Design review of a minibinder against CutC

The target is CutC, a PF03932 family protein from Bacillaceae. Its binding site is a patch of helices and adjoining loops, with an aromatic centre and a polar rim.

Target sequence: MNHMVKEVCLENDTHVRKAIQFGAQRIELCDNLNVGGTTVSIETCKRVVAMCKENGVTVMALIRCRGGDFIYNEAELREMEASISSFKQFGVDGFVLGCLTPENKLHVPHMRRLLQLVDPQTVTFHMAFDQLASPFEAIDQLSRWRVKRILTHGPHKEIEENLTTLAAYETYADERIVIMPGGGVTKDNASHIAATTGVKELHGTRILW

Starting binder sequence: MRRRRRFARAEFKNAFEIRLEVEDGKVRLTVDIFRPLTRKEAKTLALVAEAMLDDVESNKAFQRFLREEEQ

Co-folded model of the target and the binder:
């Protein structure tokens, strides 16, 4: 799989230069990886975008105002909208986001509000996907919204137990939307995961090193 | 359909629909095939069904429902 896209998940600007040195094509820019990631500060965003543009690296910004669940109140959603608007001005290439209802469904009104601010082809729906009660319906809906990509780990803790499910997502998506596995994807297992599942993009913190 | 709670659904290219539902304490997996399937579509159906049944085992909402039915 010499044409795999590997997205490196980074915390702040700490390892941006290392990612560039290791030939990263795309990064996901996060803060607070201890809680699964949150939106970086404006200052961090500006600095990372400048470094990555100088080196031809695509920057995806995580839009997640806090750790915990993906069920946002109005103030939190407005904060996320403001982050998108600001980061667009700084030349961020895409956005990583996801909103759920308490019933583990896509939050349609919240998703529409966020997606109207961006080209949906620059959007990754993040690992909130793994909490969905009906992931295949979500693949259909996210595809209808023209979202580019889904970041998913699967239902089991260990990625190796999820390969059949990830393959199911990939074949069901049928090129309508990119299925990108993450969580436990590393330099050492990336080729095996890709070969087994048929996916063309992978995401990890240790995927290049 | 009033007593039926759907946990998951997939519909693929007007070829098939597969639904995972709970009704009266039973798990029901229903497949409707709307036209003859190609080999690729049949493989897709098999993988989706396997993923749904695997997800049932790990799904917190469904596992809680099963425990409540036992009481």
């Amino acid at each position: 799989m010499n044409h795999m896209v590997k997205e490196v998940c980074l915390e702040n600007d700490t390892h941006v230069r290392k990612a560039i040195q290791f030939g990263a094509q795309r990064i996901e820019l996060c803060d607070n990886l201890n809680v699964g990631g949150t939106t970086v500060s404006i200052e961090t965003c500006k600095r990372v975008v400048a470094m990555c543009k100088e080196n031809g690296v695509t920057v995806m910004a995580l839009i997640r105002c806090r750790g915990g669940d993906f069920i946002y109140n109005e103030a939190e959603l407005r904060e996320m909208e403001a982050s998108i608007s600001s980061f667009k001005q700084f030349g961020v290439d895409g956005f990583v986001l996801g909103c759920l209802t308490p019933e583990n469904k896509l939050h349609v009104p919240h998703m529409r509000r966020l997606l109207q601010l961006v080209d949906p082809q620059t959007v990754t729906f993040h690992m909130a996907f793994d909490q969905l009660a009906s992931p295949f319906e979500a693949i259909d809906q996210l595809s209808r919204w023209r979202v580019k990509r889904i970041l998913t780990h699967g239902p089991h803790k260990e990625i190796e137990e999820n390969l059949t499910t990830l393959a199911a997502y990939e074949t069901y998506a049928d090129e309508r939307i990119v299925i990108m596995p993450g969580g436990g994807v590393t330099k050492d297992n990336a080729s095996h995961i890709a070969a087994t599942t048929g996916v063309k993009e992978l995401h990890g913190t240790r995927i290049l090193w | 359909m009033r007593r039926r709670r759907r946990f998951a659904r997939a519909e693929f290219k007007n070829a098939f629909e597969i639904r995972l539902e709970v009704e009266d304490g039973k798990v029901r997996l229903t497949v409707d095939i709307f036209r003859p399937l190609t080999r690729k579509e049949a493989k897709t159906l098999a993988l989706v069904a396997e993923a749904m049944l695997d997800d049932v085992e790990s799904n917190k909402a469904f596992q809680r429902f099963l425990r409540e039915e036992e009481q």

The 71-residue binder begins with its first strand and first helix over target Phe136 and Tyr172, flanked by target Ser134, Glu137, His156 and Asp174. Every substitution is in the binder, and residues numbered above 100 are the target's. Each variant is built on and compared with the incumbent, the best design so far. All structures and outcomes here are computed predictions, untested by experiment.

Variant 1. Arginine 9 to glutamate and phenylalanine 12 to glutamine change the first strand. Arg9 has a backbone hydrogen bond to Ser134 and a salt bridge with Glu137, while Phe12 rests on Tyr172 and Asp174. Swap these in and the binder ends up far weaker in the prediction. The pose shifts, taking Glu9 to Arg112 and Trp145, and Gln12 to Asp140 and Arg176. Ala10 leaves the aromatic centre, suggesting that at least one replaced residue helps hold the strand there.

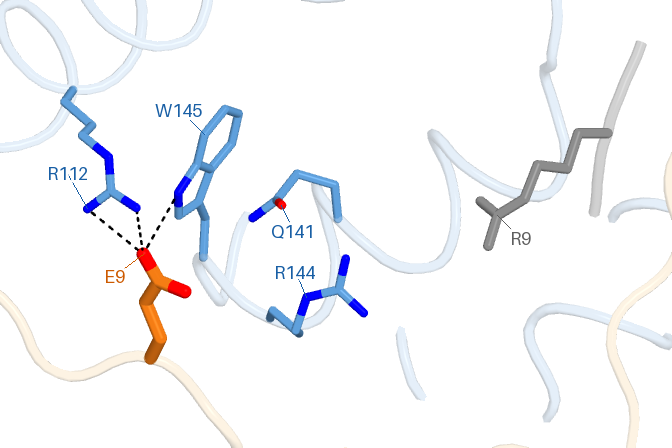
Arginine 9 to glutamate, with the old binder laid onto the new pose, the old side chain gray, the new one orange, and target Arg112, Arg144 and Trp145 blue. Throughout, dashed lines are the polar contacts of just the one model drawn; some don't hold up in repeat predictions, and the text doesn't count them.

Variant 2. Arginine 9 to glutamate again removes the partner of Glu137, now alongside glutamate 11 to asparagine, where the backbone bonds to Tyr172. The pair is predicted to spare affinity, and the incumbent stays. Both backbone hydrogen bonds survive, although Glu9 sits near the like charge of Glu137. The salt bridge therefore seems dispensable, which casts suspicion on the loss of Phe12 in the previous variant.

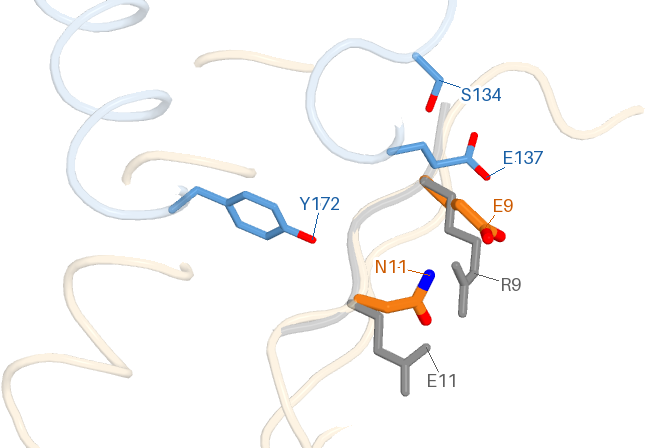
Arginine 9 to glutamate and glutamate 11 to asparagine, with target Ser134, Glu137 and Tyr172.

Variant 3. Alanine 10 to tryptophan comes with threonine 44 to isoleucine. Ala10 sits against Phe136 and Tyr172, and Thr44, on the first helix, against Thr171 and Tyr172. The modelled effect on binding: probable severe impairment. No reliable placement emerges, so there are no contacts to read. Tryptophan plausibly overfills a space suited to a methyl group, though Ile44 may contribute.

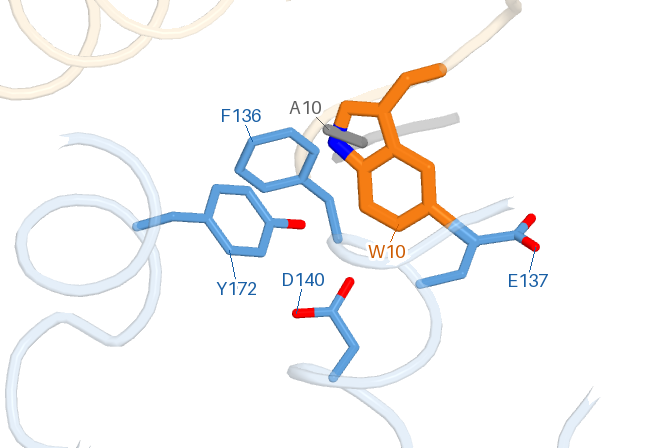
Alanine 10 to tryptophan, with target Phe136, Glu137, Asp140 and Tyr172.

Variant 4. Phenylalanine 7 to valine shortens a strand residue that grazes Ala133 and Ser134, and lysine 13 to isoleucine replaces a loop residue salt-bridged to Asp174. Predicted binding verdict: worsened. Val7 only brushes Ser134, and Ile13 hardly reaches Asp174. A hydrocarbon cannot pair with a carboxylate, so the missing charge is a likely cost.

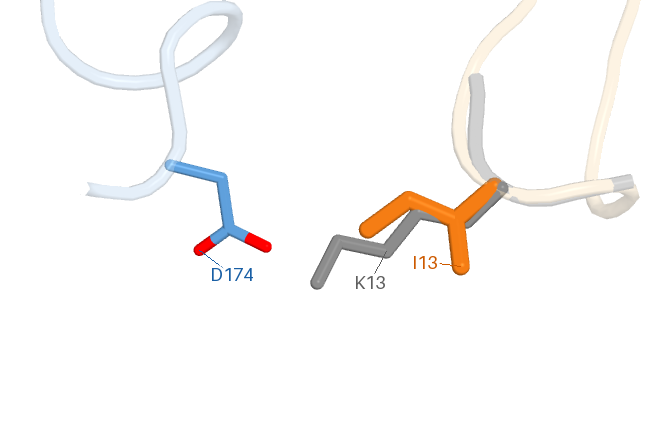
Lysine 13 to isoleucine, beside target Asp174.

Variant 5. Alanine 8 to isoleucine and leucine 47 to tryptophan enlarge a strand residue lying on Ser134 and a helix residue lying on Ala168. With both swapped in, the binder is expected to end up weaker. Trp47 spreads over Ala167, Ala168 and Thr171, but Ile8 makes only glancing contact. Arg9 loses its backbone bond to Ser134 and Ala51 leaves Phe136, as though the added bulk props the interface open.

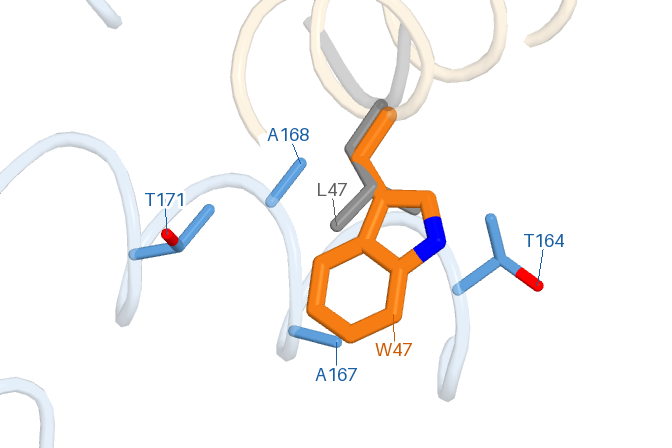
Leucine 47 to tryptophan, with target Ala167, Ala168 and Thr171.

Variant 6. Threonine 44 to tyrosine and aspartate 55 to phenylalanine put two rings on the first helix. Thr44 lies against Thr171 and Tyr172, while Asp55 skims Ala133, Pro135 and Pro155. These substitutions severely compromise predicted affinity, and the binder finds no dependable pose. Crowding at position 44 is one possibility, but its effect cannot be separated from that of Phe55.

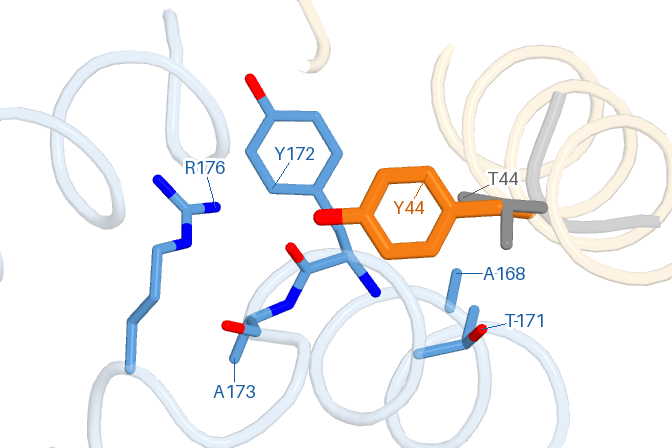
Threonine 44 to tyrosine, laid onto the earlier design's pose, with target Ala168, Thr171 and Tyr172.

Variant 7. Alanine 8 to threonine alters the contact with Ser134, and phenylalanine 12 to leucine alters the one with Tyr172 and Asp174. The computed effect on binding: probable impairment. Thr8 adds a hydrogen bond to Ser134, but Leu12 has no lasting target contact and Lys13 loses its salt bridge. The Phe12 ring may both cover Tyr172 and position the neighbouring lysine.

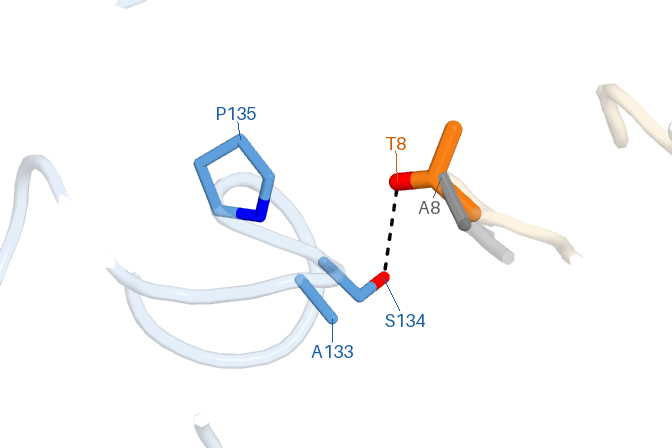
Alanine 8 to threonine, with target Ala133, Ser134 and Pro135.

Variant 8. Phenylalanine 7 to tryptophan and aspartate 55 to asparagine change two marginal contacts: Phe7 with Ala133 and Ser134, and Asp55 with Ala133, Pro135 and Pro155. Predicted binding verdict: improved, and this becomes the incumbent. Trp7 lies on Ala133 and hydrogen-bonds to its backbone, Asn55 stays in light contact, and Arg9 gives up its salt bridge. The indole offers a donor that phenylalanine lacks, and a neutral amide may suit the largely nonpolar surroundings of position 55. Either could account for the gain.

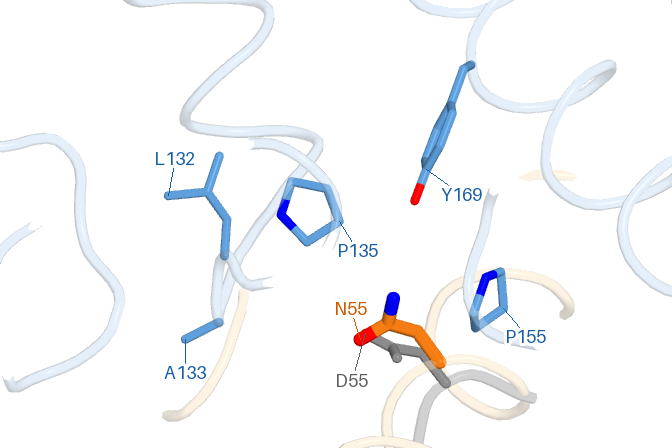
Aspartate 55 to asparagine, with target Leu132, Ala133, Pro135, Pro155 and Tyr169.

Variant 9. Alanine 8 to phenylalanine enlarges the residue on Ser134, and glutamate 11 to asparagine changes the one whose backbone bonds to Tyr172. Swap these in and the modelled binder ends up weaker. Asn11 keeps its bond and Leu47 gains Thr171, but Phe8 settles on Ala133 while Trp7 loses its hydrogen bond there. Since Asn11 is tolerated in variant 2, competition between the adjacent rings is the likelier cause.

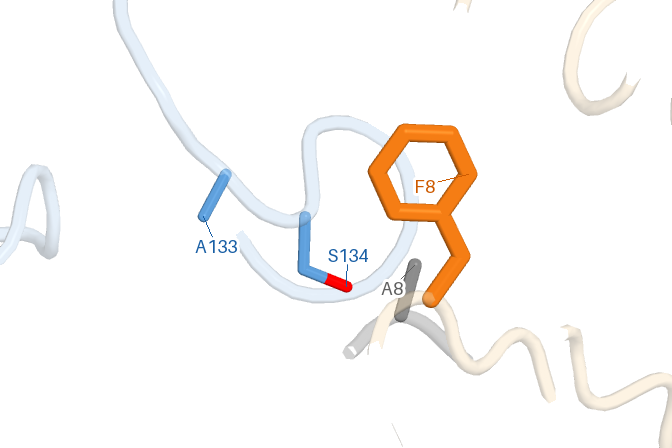
Alanine 8 to phenylalanine, with target Ala133 and Ser134.

Variant 10. Glutamate 11 to arginine, at the backbone link to Tyr172, accompanies alanine 51 to isoleucine, where the first helix meets Phe136 and Thr165. The pair is predicted to compromise affinity heavily. Both positions keep their partners, yet hydrogen bonds from Trp7 to Ala133 and Thr44 to Thr171 disappear, as does the contact of Glu50 with Thr164. The branched isoleucine may wedge the helix away from its seat.

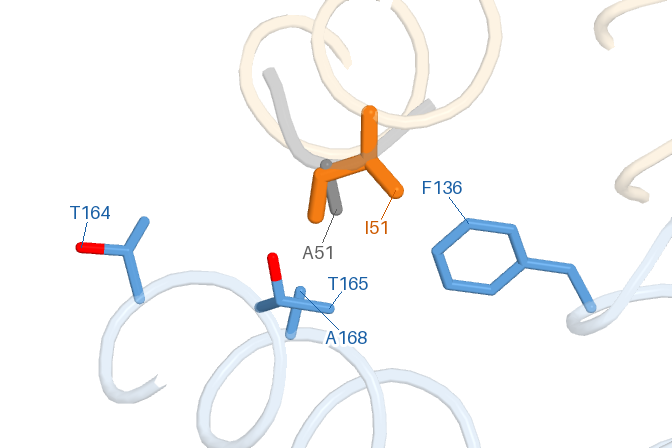
Alanine 51 to isoleucine, with target Phe136, Thr164, Thr165 and Ala168.

Variant 11. Aspartate 54 to alanine removes a first-helix side chain hydrogen-bonded to His156, and glutamine 63 to histidine changes a second-helix residue with no lasting target contact. The computed effect on binding: probable improvement, so both carry forward with Trp7 and Asn55. Ala54 only grazes the target and His63 remains unengaged, but Asn55 now rests on Pro155 and hydrogen-bonds to Tyr169. Trimming position 54 may let its neighbour settle closer, although that substitution is not tested alone.

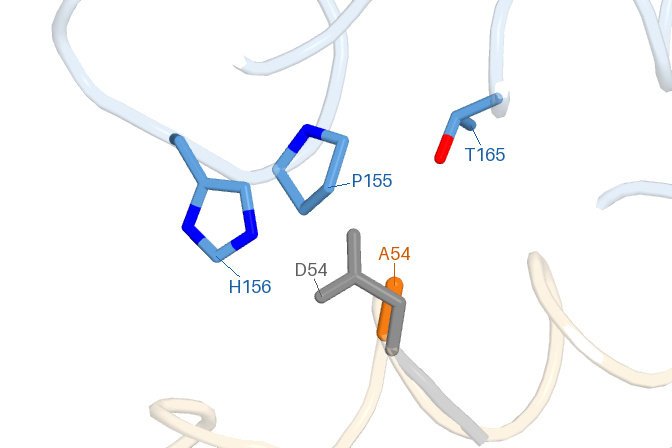
Aspartate 54 to alanine, with target Pro155, His156 and Thr165.

Variant 12. Glutamate 23 to glutamine changes a second-strand residue without a stable target partner, and alanine 61 to leucine extends a second-helix residue that brushes Asn104. Predicted binding verdict: worsened. Leu61 presses on Asn104 and binder Ser58 bonds to the Pro155 backbone, while Asn55 loses its packing on Pro155. The new peripheral contacts may displace a more useful one.

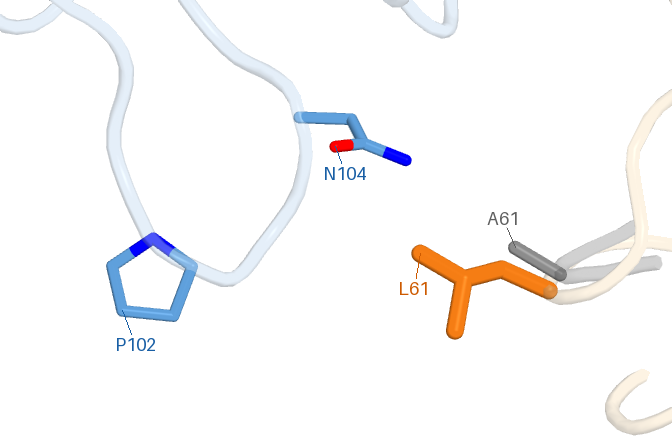
Alanine 61 to leucine, with target Pro102 and Asn104.

Variant 13. Lysine 13 to arginine changes the partner of Asp174, and glutamate 50 to leucine changes the helix residue on Thr164. With these swapped in, the binder is predicted to end up weaker. Both contacts persist, but the pose shifts and Trp7 leaves Ala133, even as salt bridges form from binder Arg9 to target Glu137 and binder Arg67 to target Glu28. Arginine preserves the charge, so Leu50 is the likelier source of the disturbance.

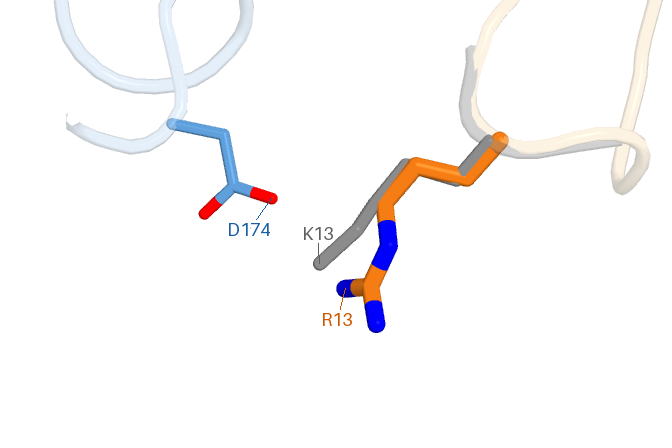
Lysine 13 to arginine, beside target Asp174.

Variant 14. Lysine 13 to isoleucine removes the charge facing Asp174, and alanine 54 to serine adds a hydroxyl where the helix skims Pro155, His156 and Thr165. The substitutions compromise modelled affinity. Ser54 restores a hydrogen bond to His156, while Ile13 scarcely touches Asp174. As in variant 4, the missing salt bridge is a plausible cause, and the bond to His156 does not appear to compensate.

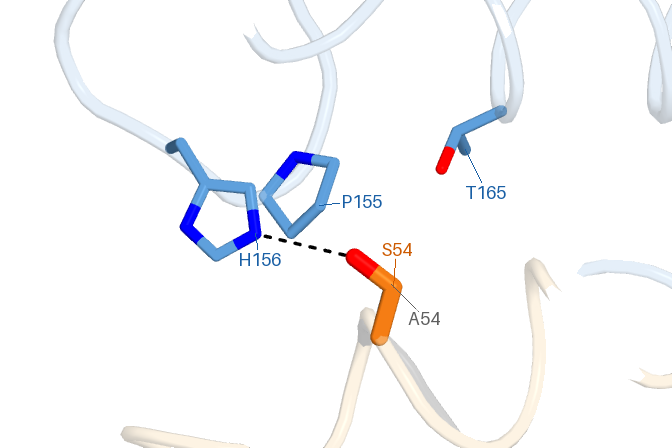
Alanine 54 to serine, with target Pro155, His156 and Thr165.

Variant 15. Glutamate 11 to arginine and lysine 13 to arginine revisit the backbone bond to Tyr172 and the salt bridge to Asp174. The computed effect on binding: probably a wash, and the incumbent stays. Both interactions hold, and Arg9 regains its bridge to Glu137. Tolerance of these arginines points to Ile51 in variant 10 and Leu50 in variant 13 as the costly substitutions.

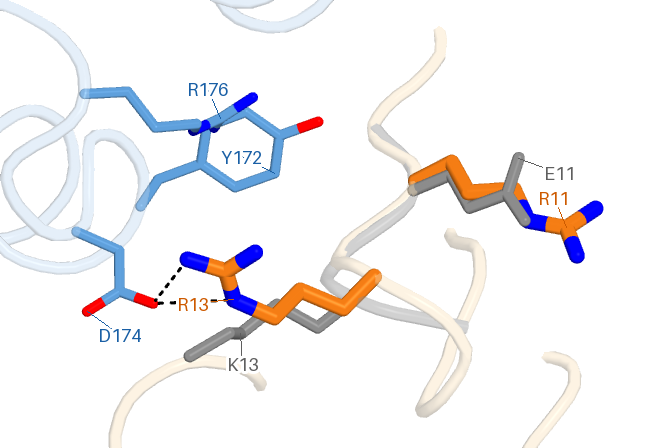
Glutamate 11 to arginine and lysine 13 to arginine, with target Tyr172, Asp174 and Arg176.

Variant 16. Threonine 44 to asparagine replaces a residue that touches and hydrogen-bonds to Thr171, and glutamate 50 to serine shortens the one against Thr164. Predicted binding verdict: worsened. Asn44 stays on Thr171 without the hydrogen bond, and Ser50 hardly reaches Thr164. Polarity alone seems insufficient, with geometry and reach probably mattering along this helix.

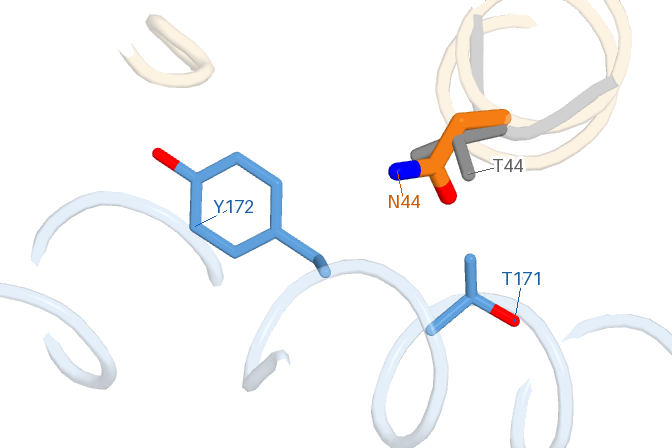
Threonine 44 to asparagine, with target Thr171 and Tyr172.

Variant 17. Alanine 10 to valine adds bulk against Phe136 and Tyr172, and lysine 13 to histidine changes the salt-bridge partner of Asp174. Swap these in and the binder is expected to end up far weaker. Val10 still meets both rings, but Ala8 and Arg9 lose their hold on Ser134, and Arg9 leaves Glu137. His13 offers Asp174 only a hydrogen bond. Valine may lift the strand, with the lost charge adding to the cost.

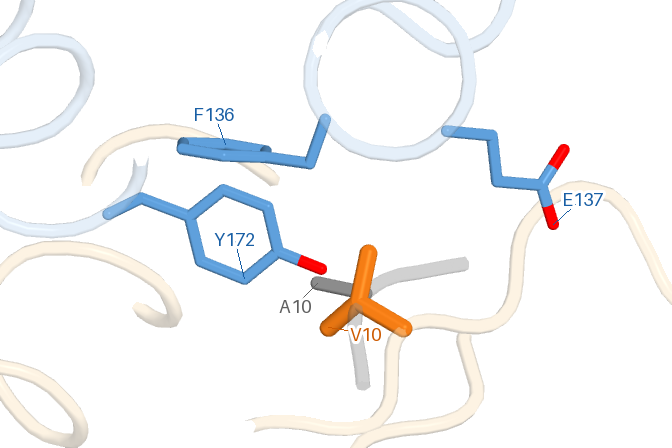
Alanine 10 to valine, with target Phe136, Glu137 and Tyr172.

The best design is variant 11, which carries phenylalanine 7 to tryptophan, aspartate 54 to alanine, aspartate 55 to asparagine and glutamine 63 to histidine. It is predicted to bind far better than the starting design, with a confidently modelled interface in which binder Arg6 supplies the salt bridge to Glu137.

Final binder sequence: MRRRRRWARAEFKNAFEIRLEVEDGKVRLTVDIFRPLTRKEAKTLALVAEAMLANVESNKAFHRFLREEEQ

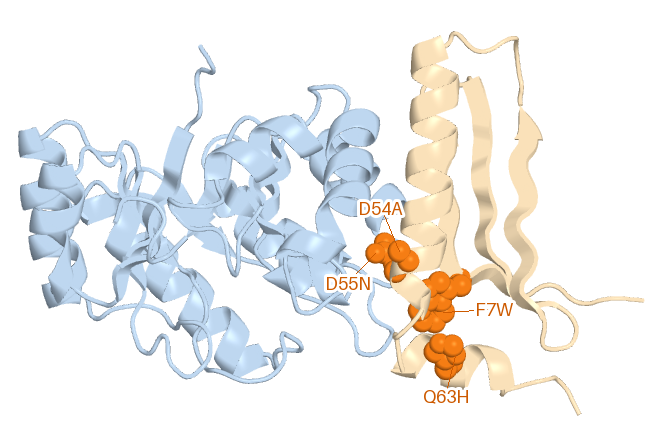
The final complex, with the target pale blue, the binder pale orange and side chains that differ from the start as orange spheres.

The predictions favor a binder whose first strand and first helix lie close over target Phe136 and Tyr172. That means alanine at binder positions 8, 10 and 51, since every variant enlarging one of them fares worse, though always with a second substitution present. Val48 and Met52, never varied, complete the hydrophobic cover. Positions 9 and 11 hydrogen-bond through their backbones and tolerate changes of charge.

Around this centre, the predictions favor tryptophan at 7 for the Ala133 backbone, phenylalanine at 12 against Tyr172, and lysine or arginine at 13 for Asp174. On the helix they favor keeping Thr44, Leu47 and Glu50, and pairing a small Ala54 with a neutral Asn55 that reaches Pro155 and Tyr169. His63 has no evident role. The changes to avoid are added bulk at the close-fitting alanines, loss of the ring at 12 or the charge at 13, and new rim contacts that come at the expense of those made by Trp7 and Asn55.